The target is a gamma-glutamylcyclotransferase AIG2-like domain-containing protein from Bacteroidota.

Target sequence: MKDLQSMPALIIYGSLAPGESNHSVMDSIKGEWQKAIIKGKLEEGGWGSSLGYHGFILMPKDQAETINCYVLFSDDLTANWDYLDEFEGDGYTRIQTEYELENGEKGTGFIYALKQ

Starting minibinder sequence: LPNVADLRSQVRRVLVVLRHYGEPEAERRVREAGDRWAASGARSPDDQRDLAAALAAAGYAMDVPPDGKVPIYRTR

Modelled complex:
Amino acid sequence: MKDLQSMPALIIYGSLAPGESNHSVMDSIKGEWQKAIIKGKLEEGGWGSSLGYHGFILMPKDQAETINCYVLFSDDLTANWDYLDEFEGDGYTRIQTEYELENGEKGTGFIYALKQ
Amino acid sequence: LPNVADLRSQVRRVLVVLRHYGEPEAERRVREAGDRWAASGARSPDDQRDLAAALAAAGYAMDVPPDGKVPIYRTR
Repeated sequence: MKDLQSMPALIIYGSLAPGESNHSVMDSIKGEWQKAIIKGKLEEGGWGSSLGYHGFILMPKDQAETINCYVLFSDDLTANWDYLDEFEGDGYTRIQTEYELENGEKGTGFIYALKQ
Repeated sequence: LPNVADLRSQVRRVLVVLRHYGEPEAERRVREAGDRWAASGARSPDDQRDLAAALAAAGYAMDVPPDGKVPIYRTR
């Protein structure tokens, strides 16, 4: 059994997810995909809006919504942050937030959130 | 009429991917066609068709719905 908590983690809630229109962007990044939830809000904005995808915004606890997502656990992420940052562009910032896996395990991962 | 800022944003994203996966000829073709259509204010049907062809050769599709967005997405 892999120790996923020791690996870099990227939370993916939009077009990069498995089965979504841009998943192949992630082809060079090998890792373990796990279903999860995060707390926040999805807002129209950023480049994904043209494809029907909203962007993540942190919210205070009393305003946060549950958002279904994936977490990619991957040692390849370290070498690929510059690529992913360039792909997402200036409209997003890479921040950290808490996720919860389907098995109830919680952790912290990186996420691309809308700058506005 | 297509929004030029959205067109540029969508094309830029494709160029990042093509560079990352080592597709310099496809990157160059998409960049040139995208720049030409954007320079026309996204008004030239010939330039639109040229960009769509460059994108298709690279494995992408482009829609131009009435709301002015220019969604570009992977077809494979």

All structures and binding effects described here are computed, and none has been measured.

## Step 1: R19Y and P71K

R19, in the binder's first helix, forms a salt bridge with target E86, while binder loop residue P71 rests against target S50. As a result of R19Y and P71K, much of the predicted affinity is lost, and the starting design remains the parent sequence. No reliable bound arrangement emerges. Tyrosine cannot replace arginine's charge and lysine lacks proline's rigidity, so either mutation could be responsible.

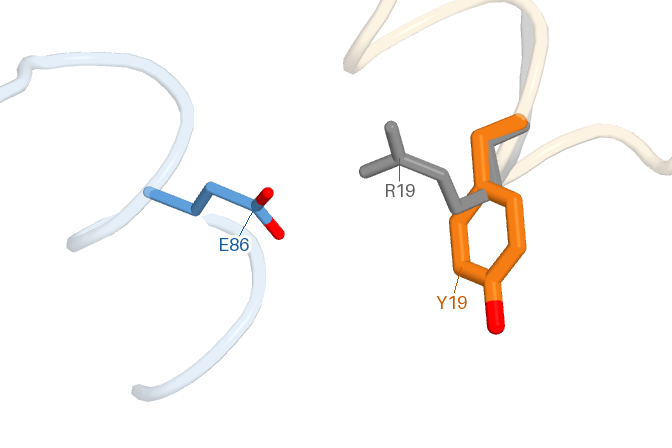
R19Y overlaid on the parent pose near target E86, with the old side chain gray, the new one orange and target residues blue. Dashes in these pictures mark polar contacts in a single prediction; only those that persist from model to model count as bonds in the text.

## Step 2: R12F and R19M

Binder R12, also in the first helix, hydrogen-bonds to the backbone of target E86 and F87, and R19 pairs with E86. Following R12F and R19M, the binder is expected to bind far less tightly, so both are discarded. Its placement becomes uncertain, plausibly because neither hydrophobic side chain can make arginine's polar bonds.

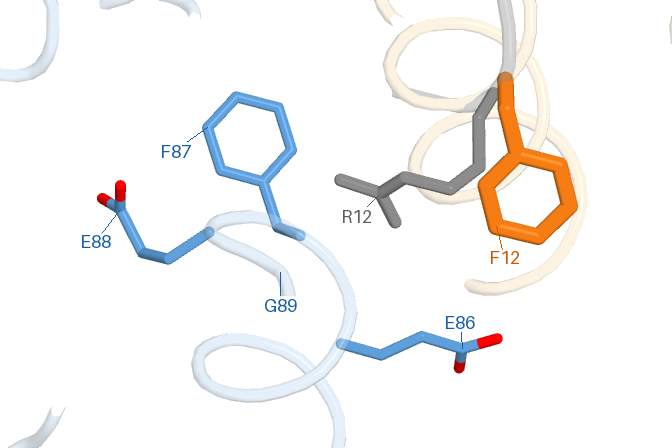
R12F overlaid on the parent pose beside target E86, F87, E88 and G89.

## Step 3: R19W, H20Y and Y73F

Next to the salt-bridging R19, binder H20 hydrogen-bonds to target S28 and lies against Y83. Binder loop residue Y73 contacts target L51. With R19W, H20Y and Y73F present, the modelled hold on the target loosens sharply, and the parent sequence stays. The complex cannot be placed with confidence. Losing the charge at position 19 is again a candidate cause, as is crowding by larger rings.

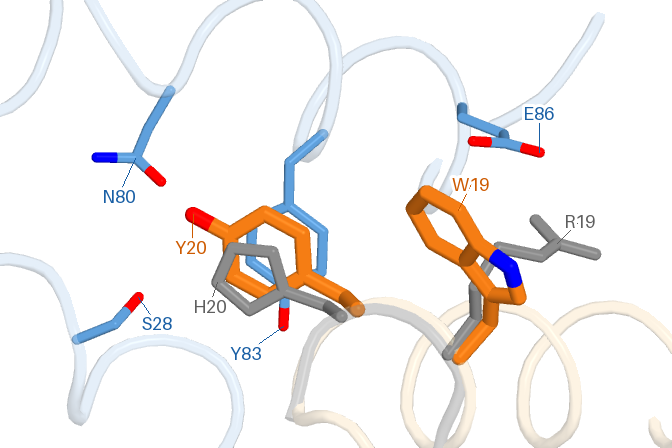
H20Y and R19W overlaid on the parent pose near target S28, N80, Y83 and E86.

## Step 4: R74L and R76P

Both mutations lie in the binder's C-terminal loop, where R74 only grazes target S21, N22 and S24, and R76 has no lasting contact. In the R74L/R76P variant, predicted recognition of the target is better, and this becomes the parent sequence. L74 settles against target N22, while P76 stays clear. A compact hydrophobic side chain may fit here better than a long, charged one, although proline could also help by restraining the tail.

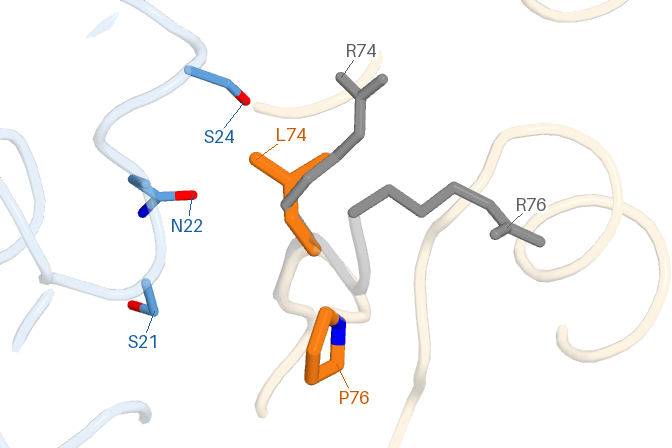
R74L and R76P with target S21, N22 and S24.

## Step 5: V17I and I72A

Binder V17, in the first helix, sits against target F87, and binder loop residue I72 brushes target L51. As a result of V17I and I72A, computed affinity drops steeply, and neither is kept.

I17 reaches target V25 as well as F87, A72 skims S21 and N22, and the binder shifts. Binder R13 trades its contact with target W47 for hydrogen bonds to the F87 and E88 backbone. The bonds from binder D6 to target S50 and binder Q10 to target W47 disappear. Extra bulk at 17 or lost loop support at 72 may displace the helix.

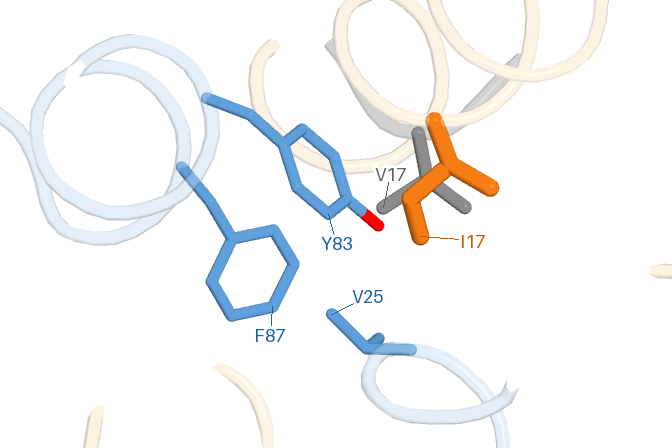
V17I among target V25, Y83 and F87.

## Step 6: Y21K, K69R and L74R

Binder Y21, in the first helix, hydrogen-bonds to the backbone of target S24, V25, D27 and S28 and leans on S28. In the binder's loop, K69 contacts target S50 and forms a salt bridge with E44, while L74 meets N22. Following Y21K, K69R and L74R, the binder is predicted to bind less tightly, so the parent sequence stands.

K21 finds no stable partner, and R74 makes only glancing contact. R69 stays against target S50 and bonds to its backbone but lacks the salt bridge. That new bond probably cannot repay the losses, including tyrosine's backbone bonds.

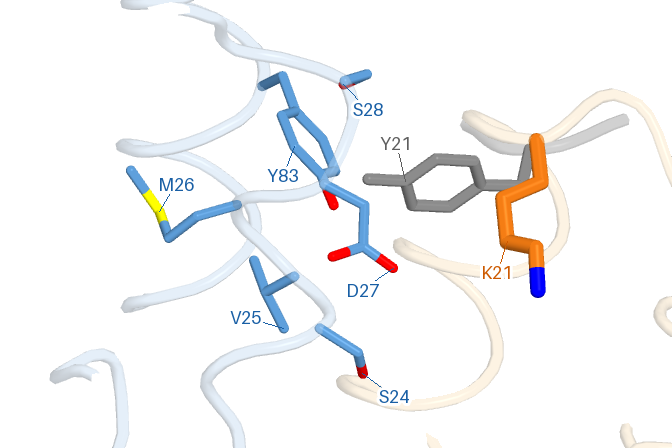
Y21K beside target S24 through S28 and Y83.

## Step 7: Q10L and R13L

In the first helix, binder Q10 hydrogen-bonds to the backbone of target W47, and binder R13 lies across W47 and F87. When Q10L and R13L are present, the predicted hold weakens greatly, and both are dropped. L13 still meets both rings, but L10 disengages. Binder K69 also loses target E44, and binder Y73 loses target L51. Hydrophobic contact alone seems a poor substitute for these longer, polar side chains.

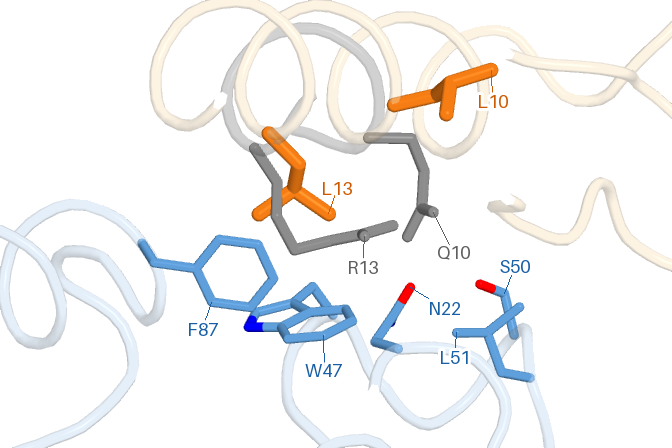
R13L and Q10L near target N22, W47, S50, L51 and F87.

## Step 8: R19I and P71Q

Binder R19 pairs with target E86, and binder P71 now only lightly touches target S50 and L51. In the R19I/P71Q variant, modelled recognition is far poorer, leaving the parent sequence unchanged. No dependable pose is found. Every replacement of R19 so far removes its charge and shares this outcome, which suggests the salt bridge matters, though each has come with other mutations.

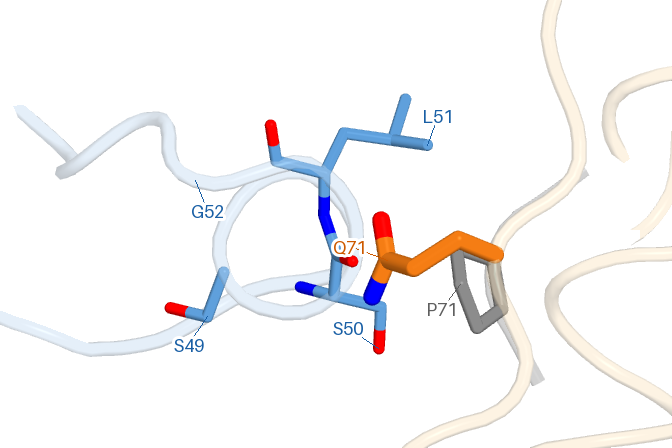
P71Q overlaid on the parent pose beside target S49, S50, L51 and G52.

## Step 9: D6N, R13V and P71A

Binder D6, early in the first helix, hydrogen-bonds to target S50. Binder R13 covers target W47 and F87, and P71 grazes S50 and L51. As a result of D6N, R13V and P71A, predicted affinity falls heavily, and the variant is set aside.

N6 and V13 keep their predecessors' partners, A71 rests on target S50, and the backbone of binder V70 gains a bond to S50. Only the contact between binder L74 and target N22 is lost, so the contacts do not readily explain so large a drop.

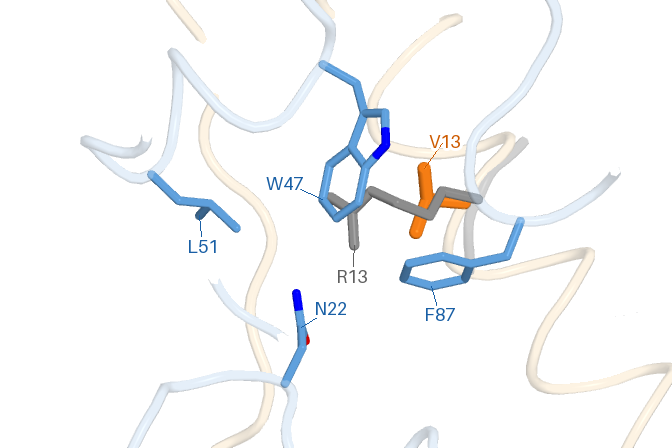
R13V near target N22, W47, L51 and F87.

## Step 10: S9G and V17L

In the first helix, binder S9 brushes target W47, and binder V17 contacts target F87. Following S9G and V17L, binding is expected to be weaker, and neither mutation carries forward.

G9 has no steady partner, while L17 spreads over target V25, Y83 and F87. However, binder D6, Q10 and Y21 lose their bonds to target S50, W47 and D27, respectively. As in step 5, a larger residue at 17 may gain local contact at a cost elsewhere. Glycine could also destabilize the helix.

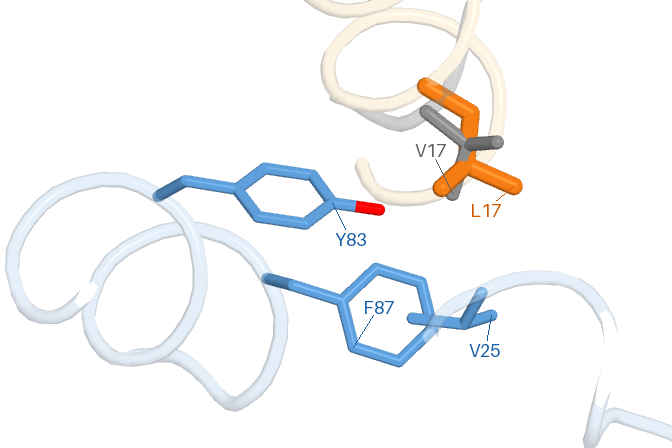
V17L among target V25, Y83 and F87.

## Step 11: D6P, V17F and H20Q

Along the first helix, binder D6 bonds to target S50, V17 meets F87, and H20 engages S28 and Y83. With D6P, V17F and H20Q in place, the computed hold loosens drastically, so the parent sequence is retained. The model cannot settle on a binding position. Proline may disturb the helix, phenylalanine may overfill valine's space, and glutamine offers no ring to target Y83.

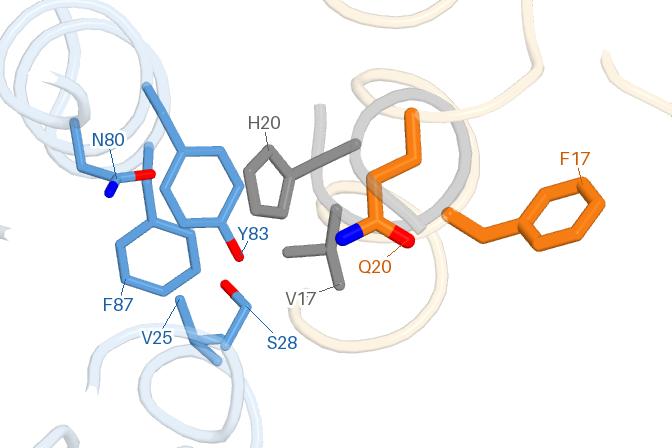
H20Q and V17F with target V25, S28, N80, Y83 and F87.

## Step 12: D6A and R13M

Binder D6 bonds to target S50, and binder R13 spans target W47 and F87. In the D6A/R13M variant, predicted recognition is poorer, and it is not adopted.

A6 only skims target S50, while M13 retains both aromatic partners. Binder Q10 exchanges its bond to target W47 for contact with L51, and binder K69 loses target E44 and S50. Methionine, like leucine and valine, reaches the rings, hinting that arginine contributes something more, perhaps its charge.

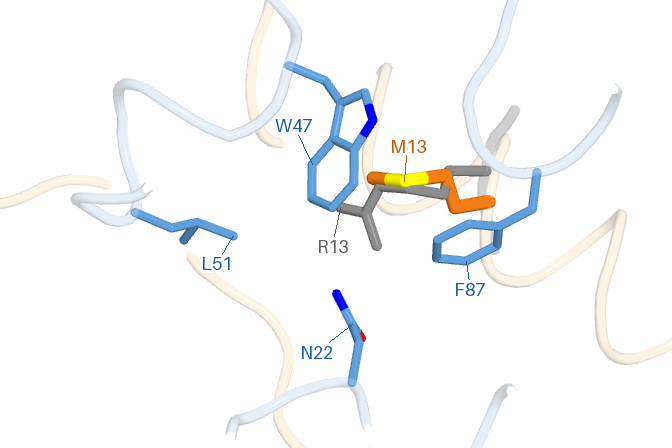
R13M near target N22, W47, L51 and F87.

## Step 13: R13E and V17I

Binder R13 and V17 both contact target F87, and R13 also meets W47. As a result of R13E and V17I, a large loss of affinity is predicted, and both are rejected. No trustworthy complex forms in the model. Glutamate brings negative charge toward aromatic rings and the acidic stretch around target E86 and E88, which is probably unfavorable. V17I, also present in step 5, may share the responsibility.

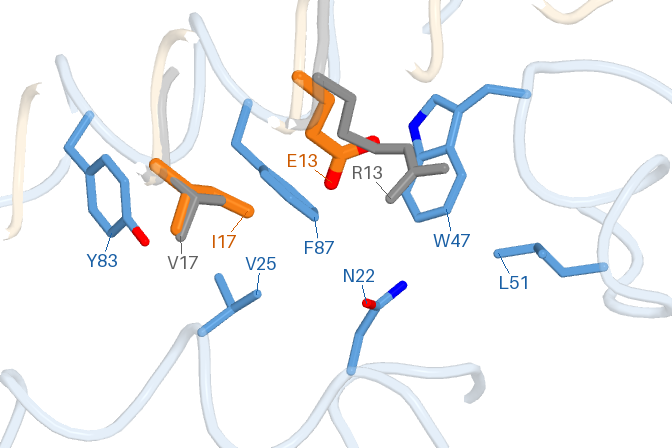
R13E and V17I overlaid on the parent pose near target N22, V25, W47, L51, Y83 and F87.

## Step 14: Y73L and L74V

In the binder's loop, Y73 lies against target L51 and L74 against target N22. Following Y73L and L74V, the binder is expected to bind much less tightly, and the parent sequence stays.

Neither smaller residue keeps a stable contact, and the binder shifts. As in step 5, binder R13 leaves target W47 for the F87 and E88 backbone, and binder D6 and Q10 lose their bonds. The loop therefore seems to help position the helix.

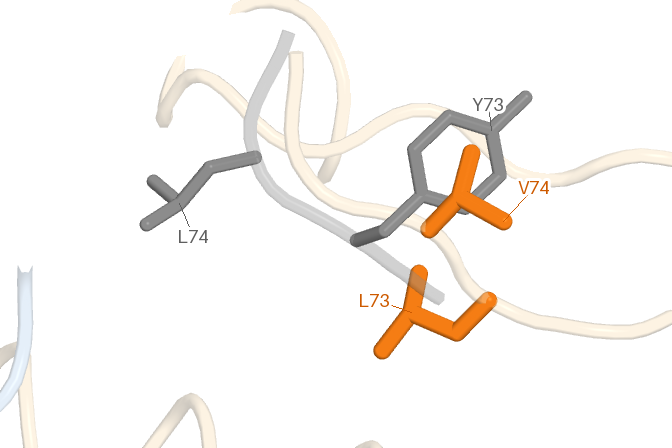
L74V and Y73L with the parent binder overlaid on the new pose, where no target residue is close enough to draw.

## Step 15: D6V, R12K and I72A

Binder D6 bonds to target S50, R12 bonds to the backbone of target E86 and F87, and I72 grazes target L51. When D6V, R12K and I72A are present, the predicted hold slackens severely, and none is kept. The bound position is left unresolved. Lysine preserves the charge but lacks arginine's broad hydrogen-bonding head, which may matter here. The other two mutations prevent a firm conclusion.

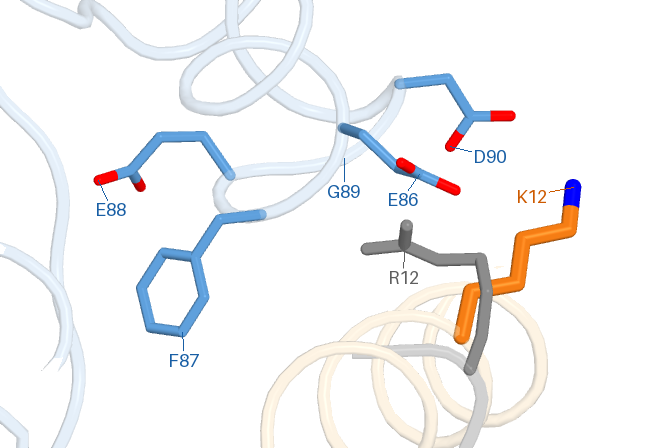
R12K beside target E86 through D90.

## Step 16: S9N, D63G and P66K

Binder S9 lightly touches target W47, while binder loop residues D63 and P66 have no persistent target contact. In the S9N/D63G/P66K variant, modelled recognition is better, making it the new parent sequence.

None of the new residues steadily touches the target. Instead, binder Y73 gains contact with target S21, and the backbone of binder L74 hydrogen-bonds to the S21 backbone and to N22. Binder D6 loses target S50, and binder K69 loses target E44. Glycine and the removal of a proline may free the loop to seat better, though no single mutation can be credited.

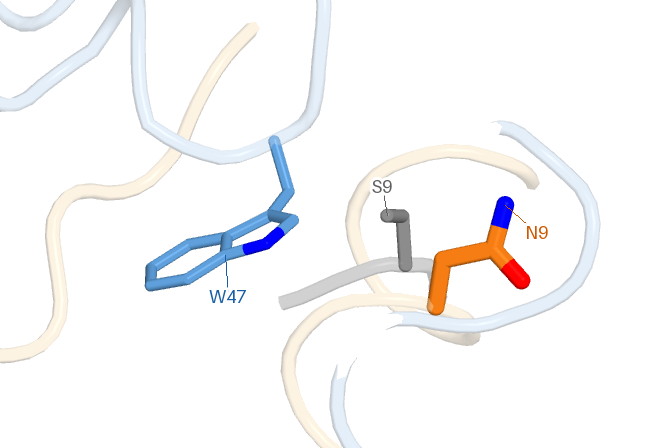
S9N near target W47.

## Step 17: V17I and Y21E

Binder V17 contacts target F87, and binder Y21 bonds to the backbone of target S24, V25, D27 and S28. As a result of V17I and Y21E, predicted affinity falls a long way, and both are discarded.

I17 again adds target V25, but E21 makes no lasting contact. Binder Y73 loses target S21, and the L74 backbone loses its bonds to target S21 and S24. Glutamate, like lysine, probably cannot reproduce the fit of tyrosine's ring and hydroxyl.

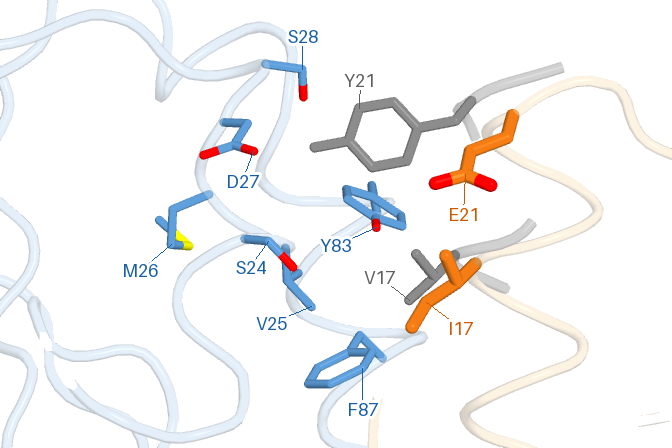
Y21E and V17I beside target S24 through S28, Y83 and F87.

## What the target wants

The best design comes from step 16 and carries S9N, D63G, P66K, R74L and R76P. It is predicted to bind far better than the starting design, with a confidently modelled interface.

Final sequence: LPNVADLRNQVRRVLVVLRHYGEPEAERRVREAGDRWAASGARSPDDQRDLAAALAAAGYAMGVPKDGKVPIYLTP

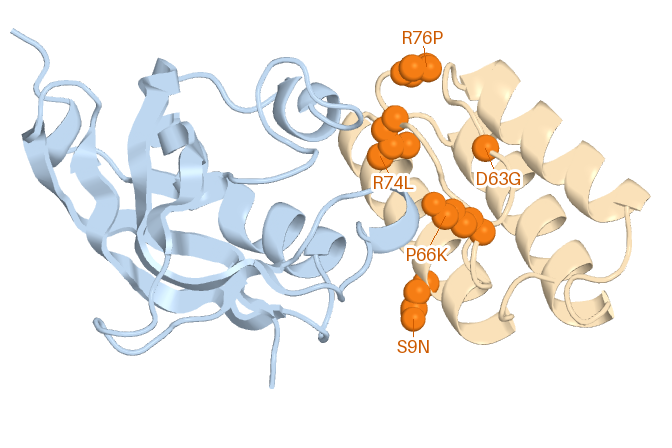
The final complex, with the target pale blue, the binder pale orange and side chains that differ from the start as orange spheres.

On the binder's first helix, the predictions favor arginines at 12, 13 and 19, which respectively bond to the target's E86 and F87 backbone, cover W47 and F87, and pair with E86. Compact valines at 16 and 17 meet the target's aromatic patch of Y83 and F87. Polar rings suit the next positions, with binder H20 engaging target S28 and Y83, and binder Y21 bonding to the target backbone between S24 and S28.

The binder's C-terminal loop supplies the other anchor. K69 bonds to target S49 and joins P71 against S50, while the Y73 ring contacts target S21 and L51. Hydrophobic L74 meets target N22 and F87, and both L74 and the small, polar T75 hydrogen-bond along the target's S21 to S24 stretch. The bonds from binder D6 to target S50 and binder K69 to target E44 appear dispensable.

The predictions argue against replacing the helix arginines, enlarging V17, putting a charge at 21 or shrinking Y73 and L74 together. Because every step combines mutations, these preferences are inferences. They favor preserving the helix's contact residues while tuning the loop, including positions that do not touch the target.